# Side-chain replacements in a minibinder against PTS sugar transporter subunit IIB

The target was PTS sugar transporter subunit IIB from Anaerococcus.

Target sequence: MGKIGLARVDSRLAHSQMVKMWGEKYGLKKVIIANDLTASDSIRVEVMDLTVPEEIGSFYLKVADVGDFLKKNEGSYLLLLESTSDLDKILDQGIRIEEVNLGIIHLSKGKKSLTELVALDDEDLRILKKIKDKGIKISVKKLPQDLDEIDKLEIKFREKY

Starting binder sequence: SEEEEDKRTFETVKQYKKKFNELESEVGGDPKVIKEYKKNIEVLKGADERPDDIEAQKRIKEKLKIWHKEFLKALQ

Co-folded model of the target and the binder:
Amino acid sequence: MGKIGLARVDSRLAHSQMVKMWGEKYGLKKVIIANDLTASDSIRVEVMDLTVPEEIGSFYLKVADVGDFLKKNEGSYLLLLESTSDLDKILDQGIRIEEVNLGIIHLSKGKKSLTELVALDDEDLRILKKIKDKGIKISVKKLPQDLDEIDKLEIKFREKY
Amino acid sequence: SEEEEDKRTFETVKQYKKKFNELESEVGGDPKVIKEYKKNIEVLKGADERPDDIEAQKRIKEKLKIWHKEFLKALQ
């Protein structure tokens, strides 16, 4: 049964620099891009695949299909998700996740900036608290070498919960 | 804005339609080649939304050279 070595939330899903650097940091040679719109459109898949280095195997799945995929496929994967809502759907499948990274969550209606690159609303915070309560490590940074801004998220948890 | 985005999308779709109509009249034939060329144009449009991803831009340029040679062969 496969597992998720790192689940990254990024509003852009994938970018060559992020796939390469996060894959290298965690020794991950396989990436799952779990996004319903992408997985259902072969053109979107081809465009997204331009961001994946040749040495990294890529898989394009609907969010609901990740659990069944991991039952049939061994190893550790980089998982890329557009939103915390999709991450919550991954958790509901009982999938083993070793770490969560908040890379980029664009500002939109109802969200408040947490960092320069990450904006959250109350539903985002609820999902992230659920992840923290499961003992899953969370990082808040764009690149592996960046300063981790997890302290800002922990302050929000204390203020709300 | 949503209005700016809609206007741009419309012009892009119109541009693709015009280009394909011109090419279809010149090529005159192989539906598989025409279908592949139309798909490649849509991938180019999607790749243009990622201008800062230098490696992706290199990869699409490599693919385009191959695709374009195959298309020119079909015009013969």

All structures and binding outcomes described here were predicted by computation, and none was measured.

## Binder helix 2 and the adjoining loop

With p.Gly46Tyr installed in helix 2, the design was predicted to be a better binder than the starting sequence. Glycine had only grazed target Val47, whereas tyrosine lay against target Val47, Met48 and Thr51 and hydrogen-bonded to Thr51 and the Ala14 backbone. Covering this surface probably outweighed the contacts lost elsewhere, those of binder Arg50, Arg59 and Ile60 with target Thr51, Ser16 and Leu50, respectively. This variant became the reference, the design on which further steps were built and judged.

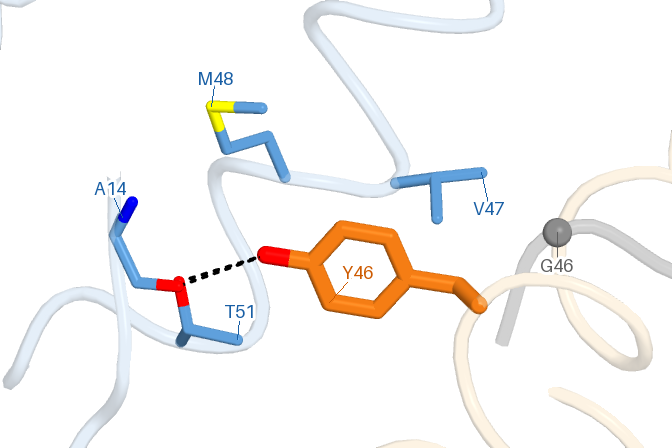
Binder p.Gly46Tyr, with the old residue in gray, the new in orange, and target Ala14, Val47, Met48 and Thr51 in blue. In every panel, a dashed line is a polar contact in that particular model; the description keeps to bonds found in a majority of the models.

For the p.Lys39His variant, also in helix 2, predicted affinity declined sharply. Binder Lys39, initially salt-bridged to target Glu46, rested against target Ile43 in the reference. The variant could not be placed reliably on the target, perhaps because a short ring cannot reproduce the reach of lysine, and it was discarded.

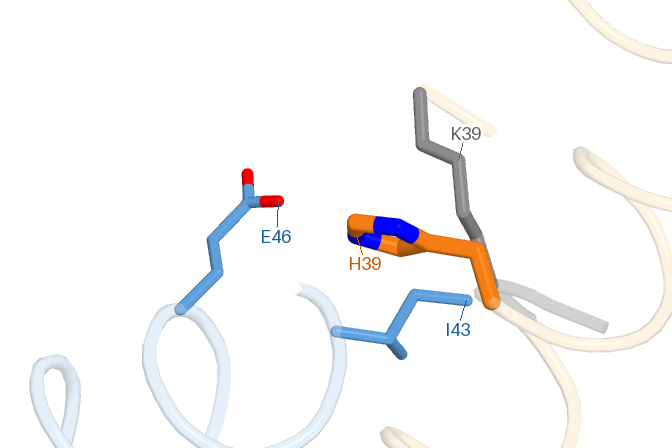
Binder p.Lys39His beside target Ile43 and Glu46.

The prediction for p.Arg50Asn, in the loop after helix 2, was much weaker binding than the reference. Arginine had hydrogen-bonded to the target backbone at Arg12 and Ala14. No dependable complex emerged with asparagine, which is plausibly too short to span that distance.

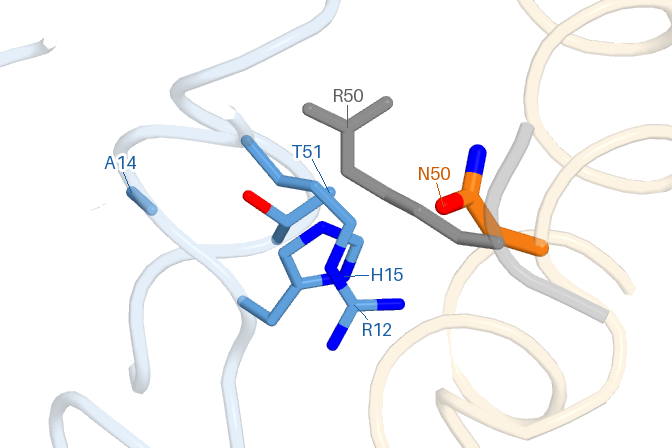
Binder p.Arg50Asn with target Arg12, Ala14, His15 and Thr51.

When p.Val43Leu was present in helix 2, the binder's modelled hold on the target loosened greatly. Valine had sat against target Val47. Leucine is similarly nonpolar and only one carbon larger, yet the binding geometry became uncertain, leaving no contacts to explain the loss. The reference kept valine.

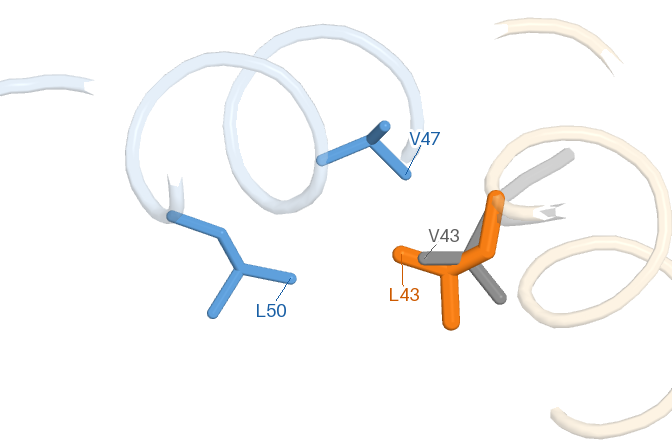
Binder p.Val43Leu near target Val47 and Leu50.

Computationally, the binder carrying p.Lys39Val bound far less favorably than the reference. Valine might seem a natural partner for target Ile43, which the lysine had touched, but no trustworthy arrangement of the chains was found. The length or charge of lysine may have mattered, and valine is also less suited to a helix.

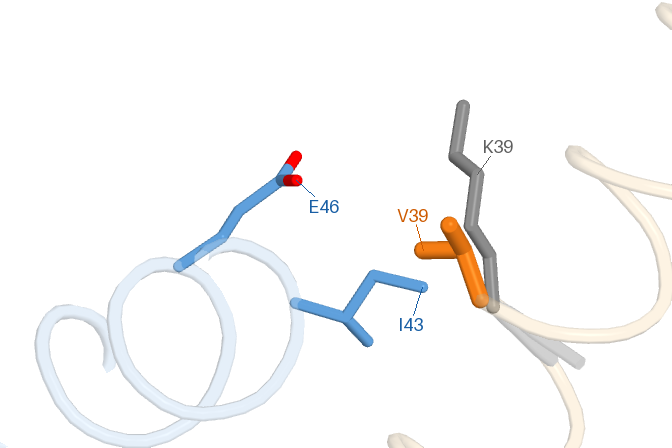
Binder p.Lys39Val alongside target Ile43 and Glu46.

## Charged positions along the binding face

After p.Asp52Asn in the loop, the binder showed a large predicted loss in affinity relative to the reference. Aspartate had formed a salt bridge with target Arg12 and a hydrogen bond with target His15. Asparagine has nearly the same shape but gave no reliable complex, which suggests that the negative charge was important.

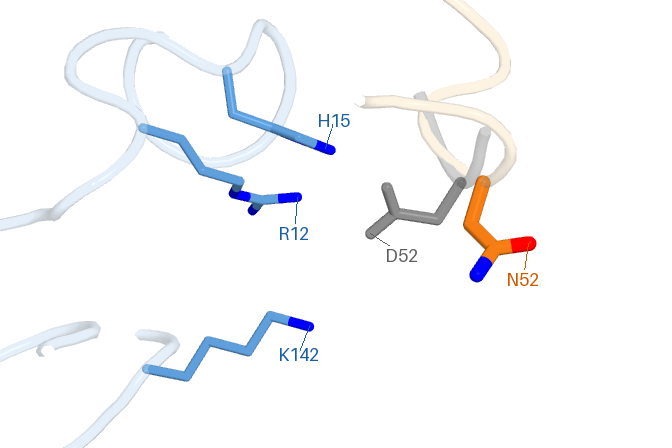
Binder p.Asp52Asn among target Arg12, His15 and Lys142.

With p.Lys39Leu installed, the design was predicted to be a far inferior binder. Leucine favors helices and could in principle have taken over the lysine's contact with target Ile43, but the binder's position was left unresolved. Poor helix formation was therefore unlikely to be the whole explanation for the losses at this site.

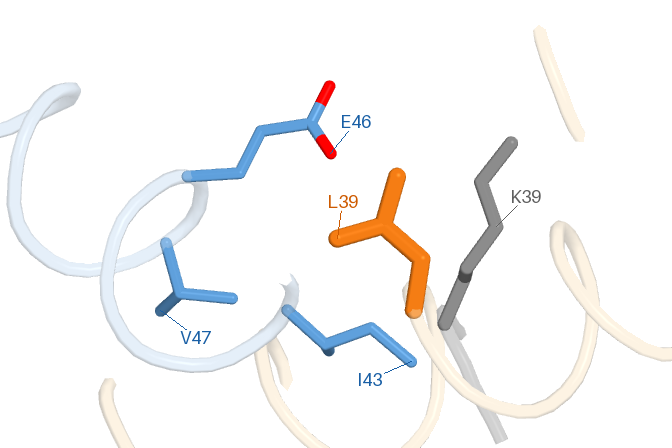
Binder p.Lys39Leu with target Ile43, Glu46 and Val47.

For the p.Glu42Arg variant in helix 2, computed affinity fell steeply. Glutamate had lain against target Ile43, Arg44 and Val47, and the variant yielded no credible bound structure. Reversing the charge may have set the new arginine against the like charge of target Arg44.

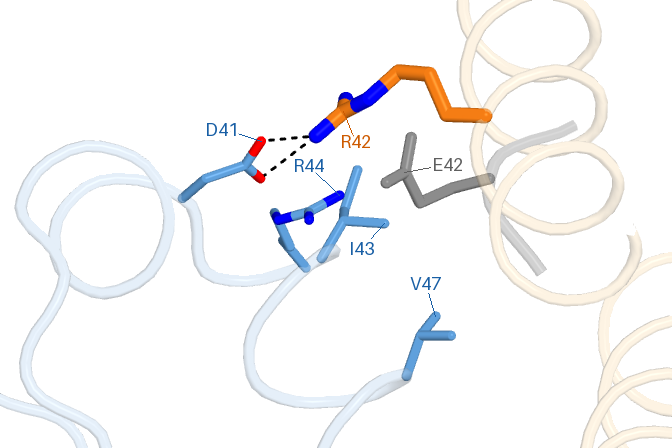
Binder p.Glu42Arg near target Asp41, Ile43, Arg44 and Val47.

The loop replacement p.Arg50Tyr was predicted to weaken binding relative to the reference. Tyrosine preserved the hydrogen bond to the backbone of target Arg12 but not that to Ala14. Its hydroxyl presumably could not bridge these sites as the broad guanidinium group of arginine had.

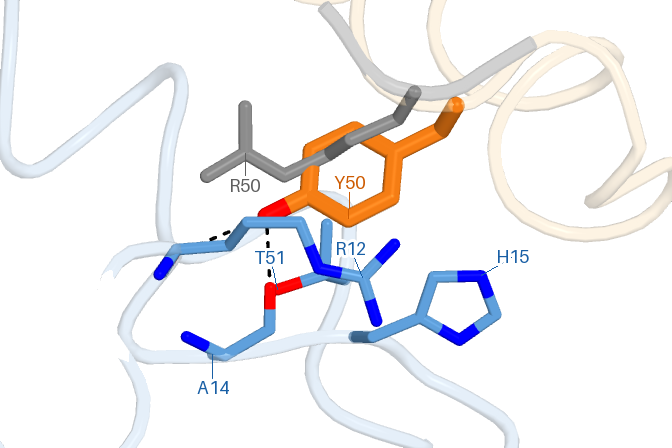
Binder p.Arg50Tyr beside target Arg12, Ala14, His15 and Thr51.

Once p.Asp52Leu was present, the binder's predicted grip loosened markedly. Leucine can supply neither the salt bridge to target Arg12 nor the hydrogen bond to target His15, and the complex could not be modelled with confidence. As with asparagine, the result pointed to a need for a carboxylate at this loop position.

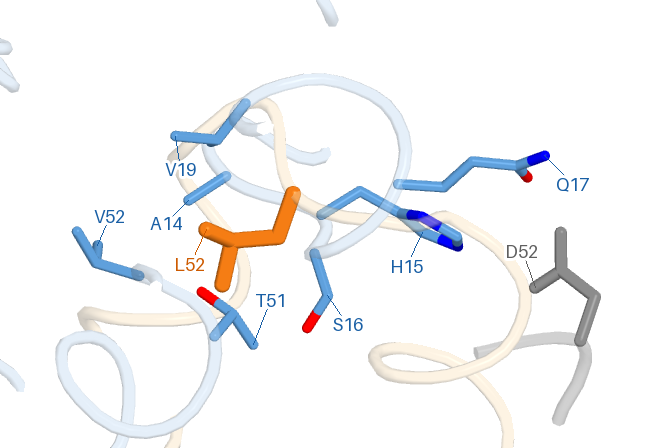
Binder p.Asp52Leu laid onto the earlier design's pose, with target residues including Ala14, His15, Ser16 and Gln17.

Computationally, the binder carrying p.Glu42Leu bound far more favorably than the reference. Leucine met the same target residues as glutamate had, Ile43, Arg44 and Val47, so the benefit probably came from covering a largely nonpolar patch without the cost of partly burying a charge. Elsewhere, binder Tyr46 lost its hydrogen bond and packing with target Thr51, while binder Arg50 and Ala56 came to lie against that threonine. Binder Arg59 also recovered its hydrogen bond to target Ser16. The design with p.Glu42Leu/p.Gly46Tyr became the reference.

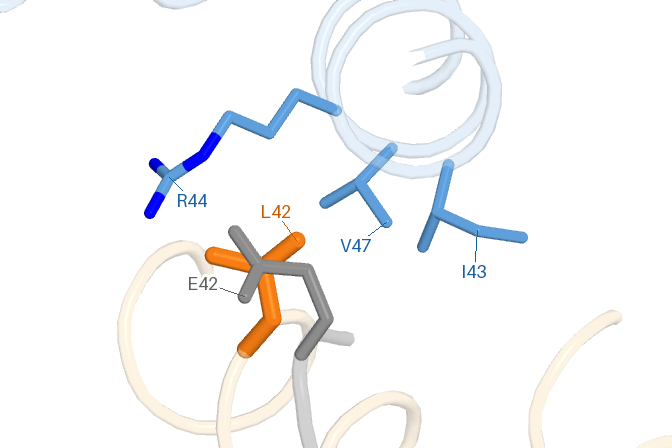
Binder p.Glu42Leu with target Ile43, Arg44 and Val47.

After p.Asp53Ser in the loop, the binder showed a large drop in computed affinity. Aspartate had nestled against target His15 and Ser16, hydrogen-bonding to the side chain and backbone of Ser16, and serine kept only the side-chain bond. Among other shifts, the backbone of binder Glu49 lost a hydrogen bond to target Arg12, and binder Arg50 and Ala56 left target Thr51. New contacts, including one from binder Asp52 to the target Ser16 backbone, apparently did not compensate.

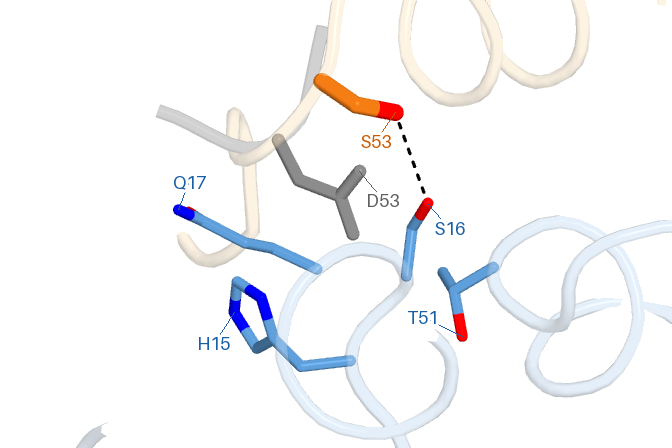
Binder p.Asp53Ser near target His15, Ser16, Gln17 and Thr51.

## Positions around the target helix from Ile43 to Thr51

With p.Arg50Asn installed, this time alongside Leu42, the design was again predicted to be a much poorer binder. In this reference, arginine touched target His15 and Thr51 besides bonding to the Arg12 and Ala14 backbone. The variant had no well-defined placement, so the improved helix 2 did not appear to make the loop arginine dispensable.

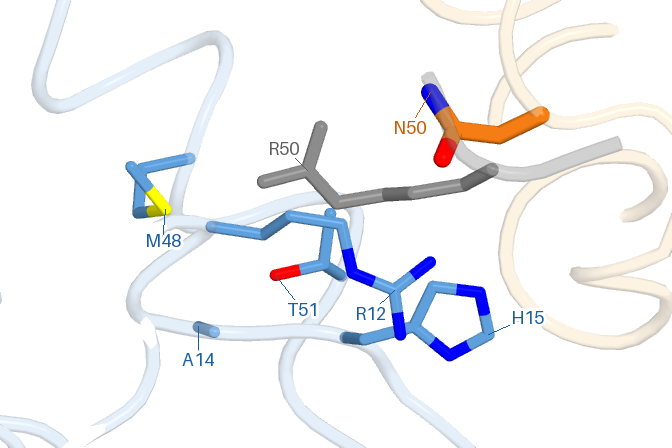
Binder p.Arg50Asn among target Arg12, Ala14, His15, Met48 and Thr51.

For the p.Lys39Trp variant, modelled affinity declined severely. Tryptophan kept the contact with target Ile43 and reached Val47. Binder Lys35 and Lys38 also met target Ile43, and Lys38 formed a salt bridge with target Asp41. In binder helix 3, however, Lys63 lost its salt bridge to target Glu46, and Trp67 left target Glu46 and Val47. The bulky ring may have gained contacts for helix 2 at the expense of more valuable ones from helix 3.

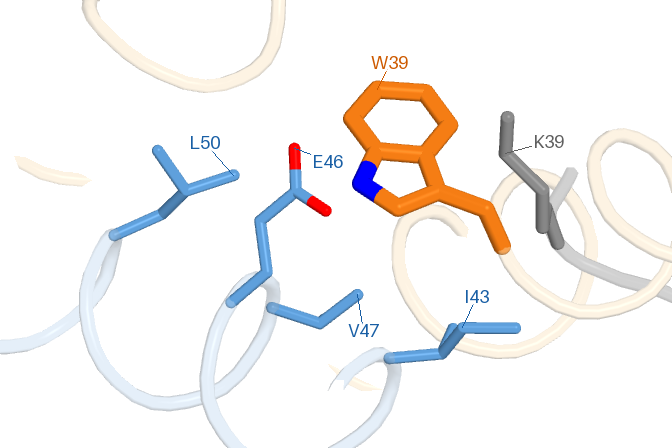
Binder p.Lys39Trp beside target Ile43, Glu46, Val47 and Leu50.

The prediction for p.Arg50Lys was greatly weakened binding relative to the reference. Lysine retained the positive charge and the hydrogen bonds to the target backbone at Arg12 and Ala14, but leaned on target Arg12 instead of His15 and Thr51. So modest a change in contacts did not readily explain the size of the loss, although the flat guanidinium group may fit this site better than an amine.

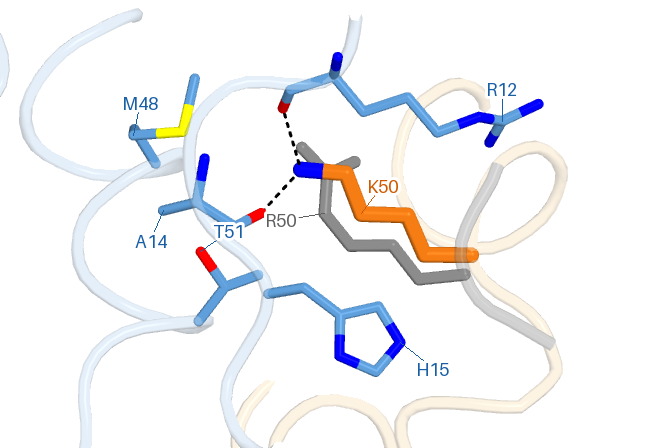
Binder p.Arg50Lys with target Arg12, Ala14, His15, Met48 and Thr51.

When p.Val43Leu was present together with Leu42, the binder's predicted hold on the target tightened. Leucine rested on target Val47 as valine had, and binder Trp67 gained a contact with target Ile43. The same replacement had been strongly unfavorable earlier, in a sequence that differed only in having Glu42. Its value thus depended on its neighbor, possibly because Leu42 seated the helix in a way that accommodated the larger side chain. The replacement was carried into the reference.

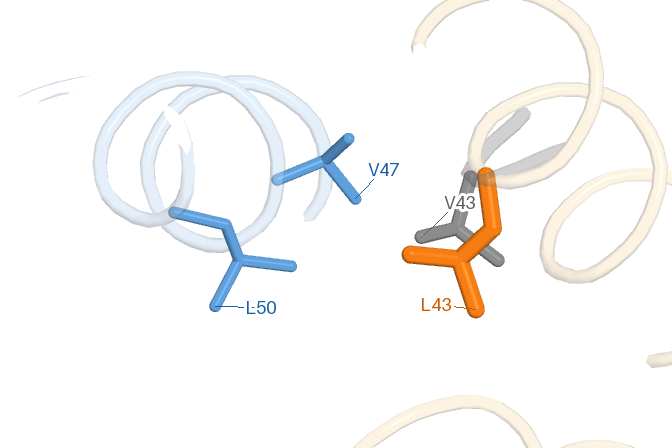
Binder p.Val43Leu alongside target Val47 and Leu50.

## The binder loop at target His15 and Ser16

Computationally, the binder carrying p.Arg50Gln bound much less favorably than the reference. Glutamine touched target His15 and Thr51 but lacked the hydrogen bonds to the Arg12 and Ala14 backbone. Although binder Tyr46 regained contact with target Thr51, binder Asp52 lost a salt bridge to target Lys142 and binder Arg59 lost its bond to target Ser16. Arginine may therefore have helped to align the surrounding polar contacts.

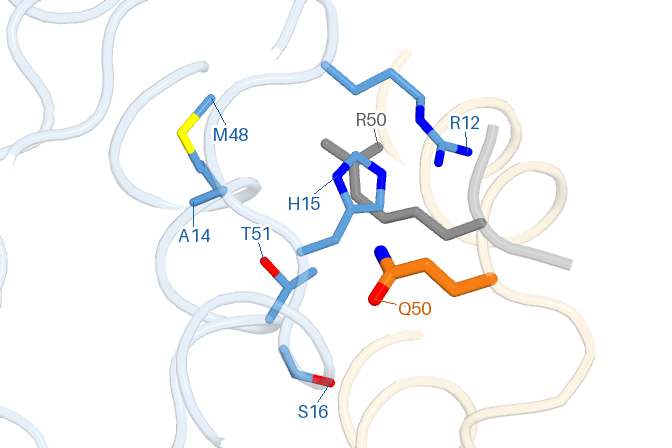
Binder p.Arg50Gln near target Arg12, Ala14, His15, Ser16, Met48 and Thr51.

After p.Asp52Ser, the binder showed a loss in expected affinity relative to the reference. Here aspartate had lain against target His15, hydrogen-bonded to it and paired with target Lys142. Serine merely brushed His15, again consistent with a preference for negative charge beside this basic part of the target.

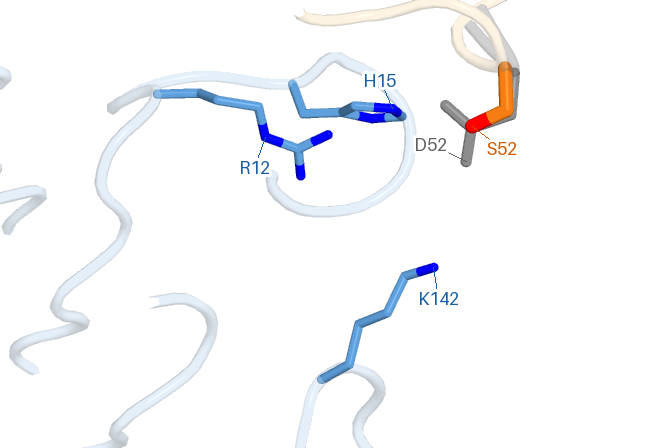
Binder p.Asp52Ser beside target Arg12, His15 and Lys142.

With p.Asp53Ser installed in the reference that now included Leu43, the design was predicted to be a far weaker binder. Aspartate had still been touching target His15 and holding target Ser16 through both side chain and backbone. This time serine gave no reliable complex, supporting the inference that a small hydroxyl could not stand in for the carboxylate.

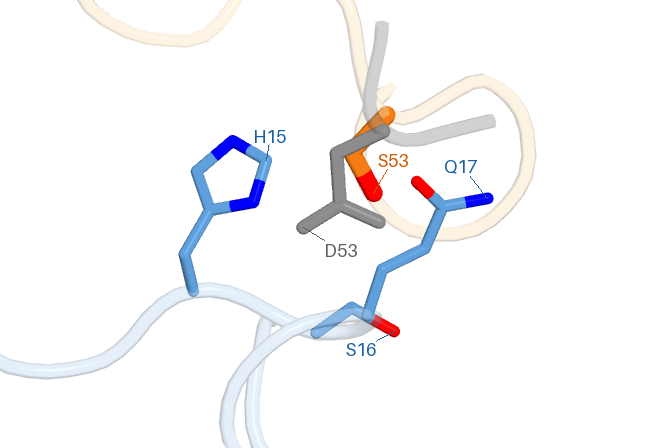
Binder p.Asp53Ser with target His15, Ser16 and Gln17.

## The interface as a whole

The best design carried p.Glu42Leu/p.Val43Leu/p.Gly46Tyr. It was predicted to bind far better than the starting design, and its interface was modelled with confidence.

Final binder sequence: SEEEEDKRTFETVKQYKKKFNELESEVGGDPKVIKEYKKNILLLKYADERPDDIEAQKRIKEKLKIWHKEFLKALQ

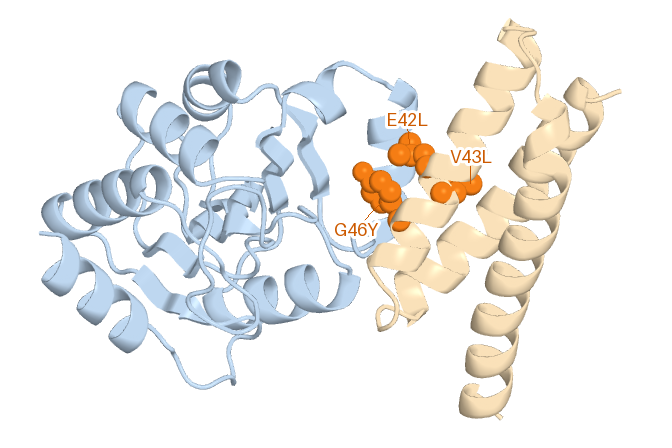
The final complex, with the target in pale blue, the binder in pale orange and the side chains that differ from the start as orange spheres.

The predictions favored nonpolar and aromatic side chains from binder helix 2 against the target helix. Binder Leu42 covered target Ile43, Arg44 and Val47, and binder Tyr46 covered target Val47 and Met48. Leucine at binder position 43 met target Val47 but helped only once Leu42 was present. Binder helix 3, which was not varied, completed this face: Ala56 met target Thr51, Arg59, Ile60 and Lys63 gathered around target Leu50, Lys63 paired with target Glu46, and Trp67 lay across target Ile43, Glu46 and Val47.

In the binder loop, the predictions favored the original charged residues. These were Arg50 for the target backbone at Arg12 and Ala14, Asp52 for target His15 and a nearby positive charge (Arg12 or Lys142), and Asp53 for target Ser16. They disfavored every replacement tried in this loop, even lysine for arginine and asparagine for aspartate. On helix 2, they argued against arginine at position 42 and against exchanging Lys39 for histidine, valine, leucine or tryptophan, so the benefit of nonpolar side chains did not extend along the whole helix.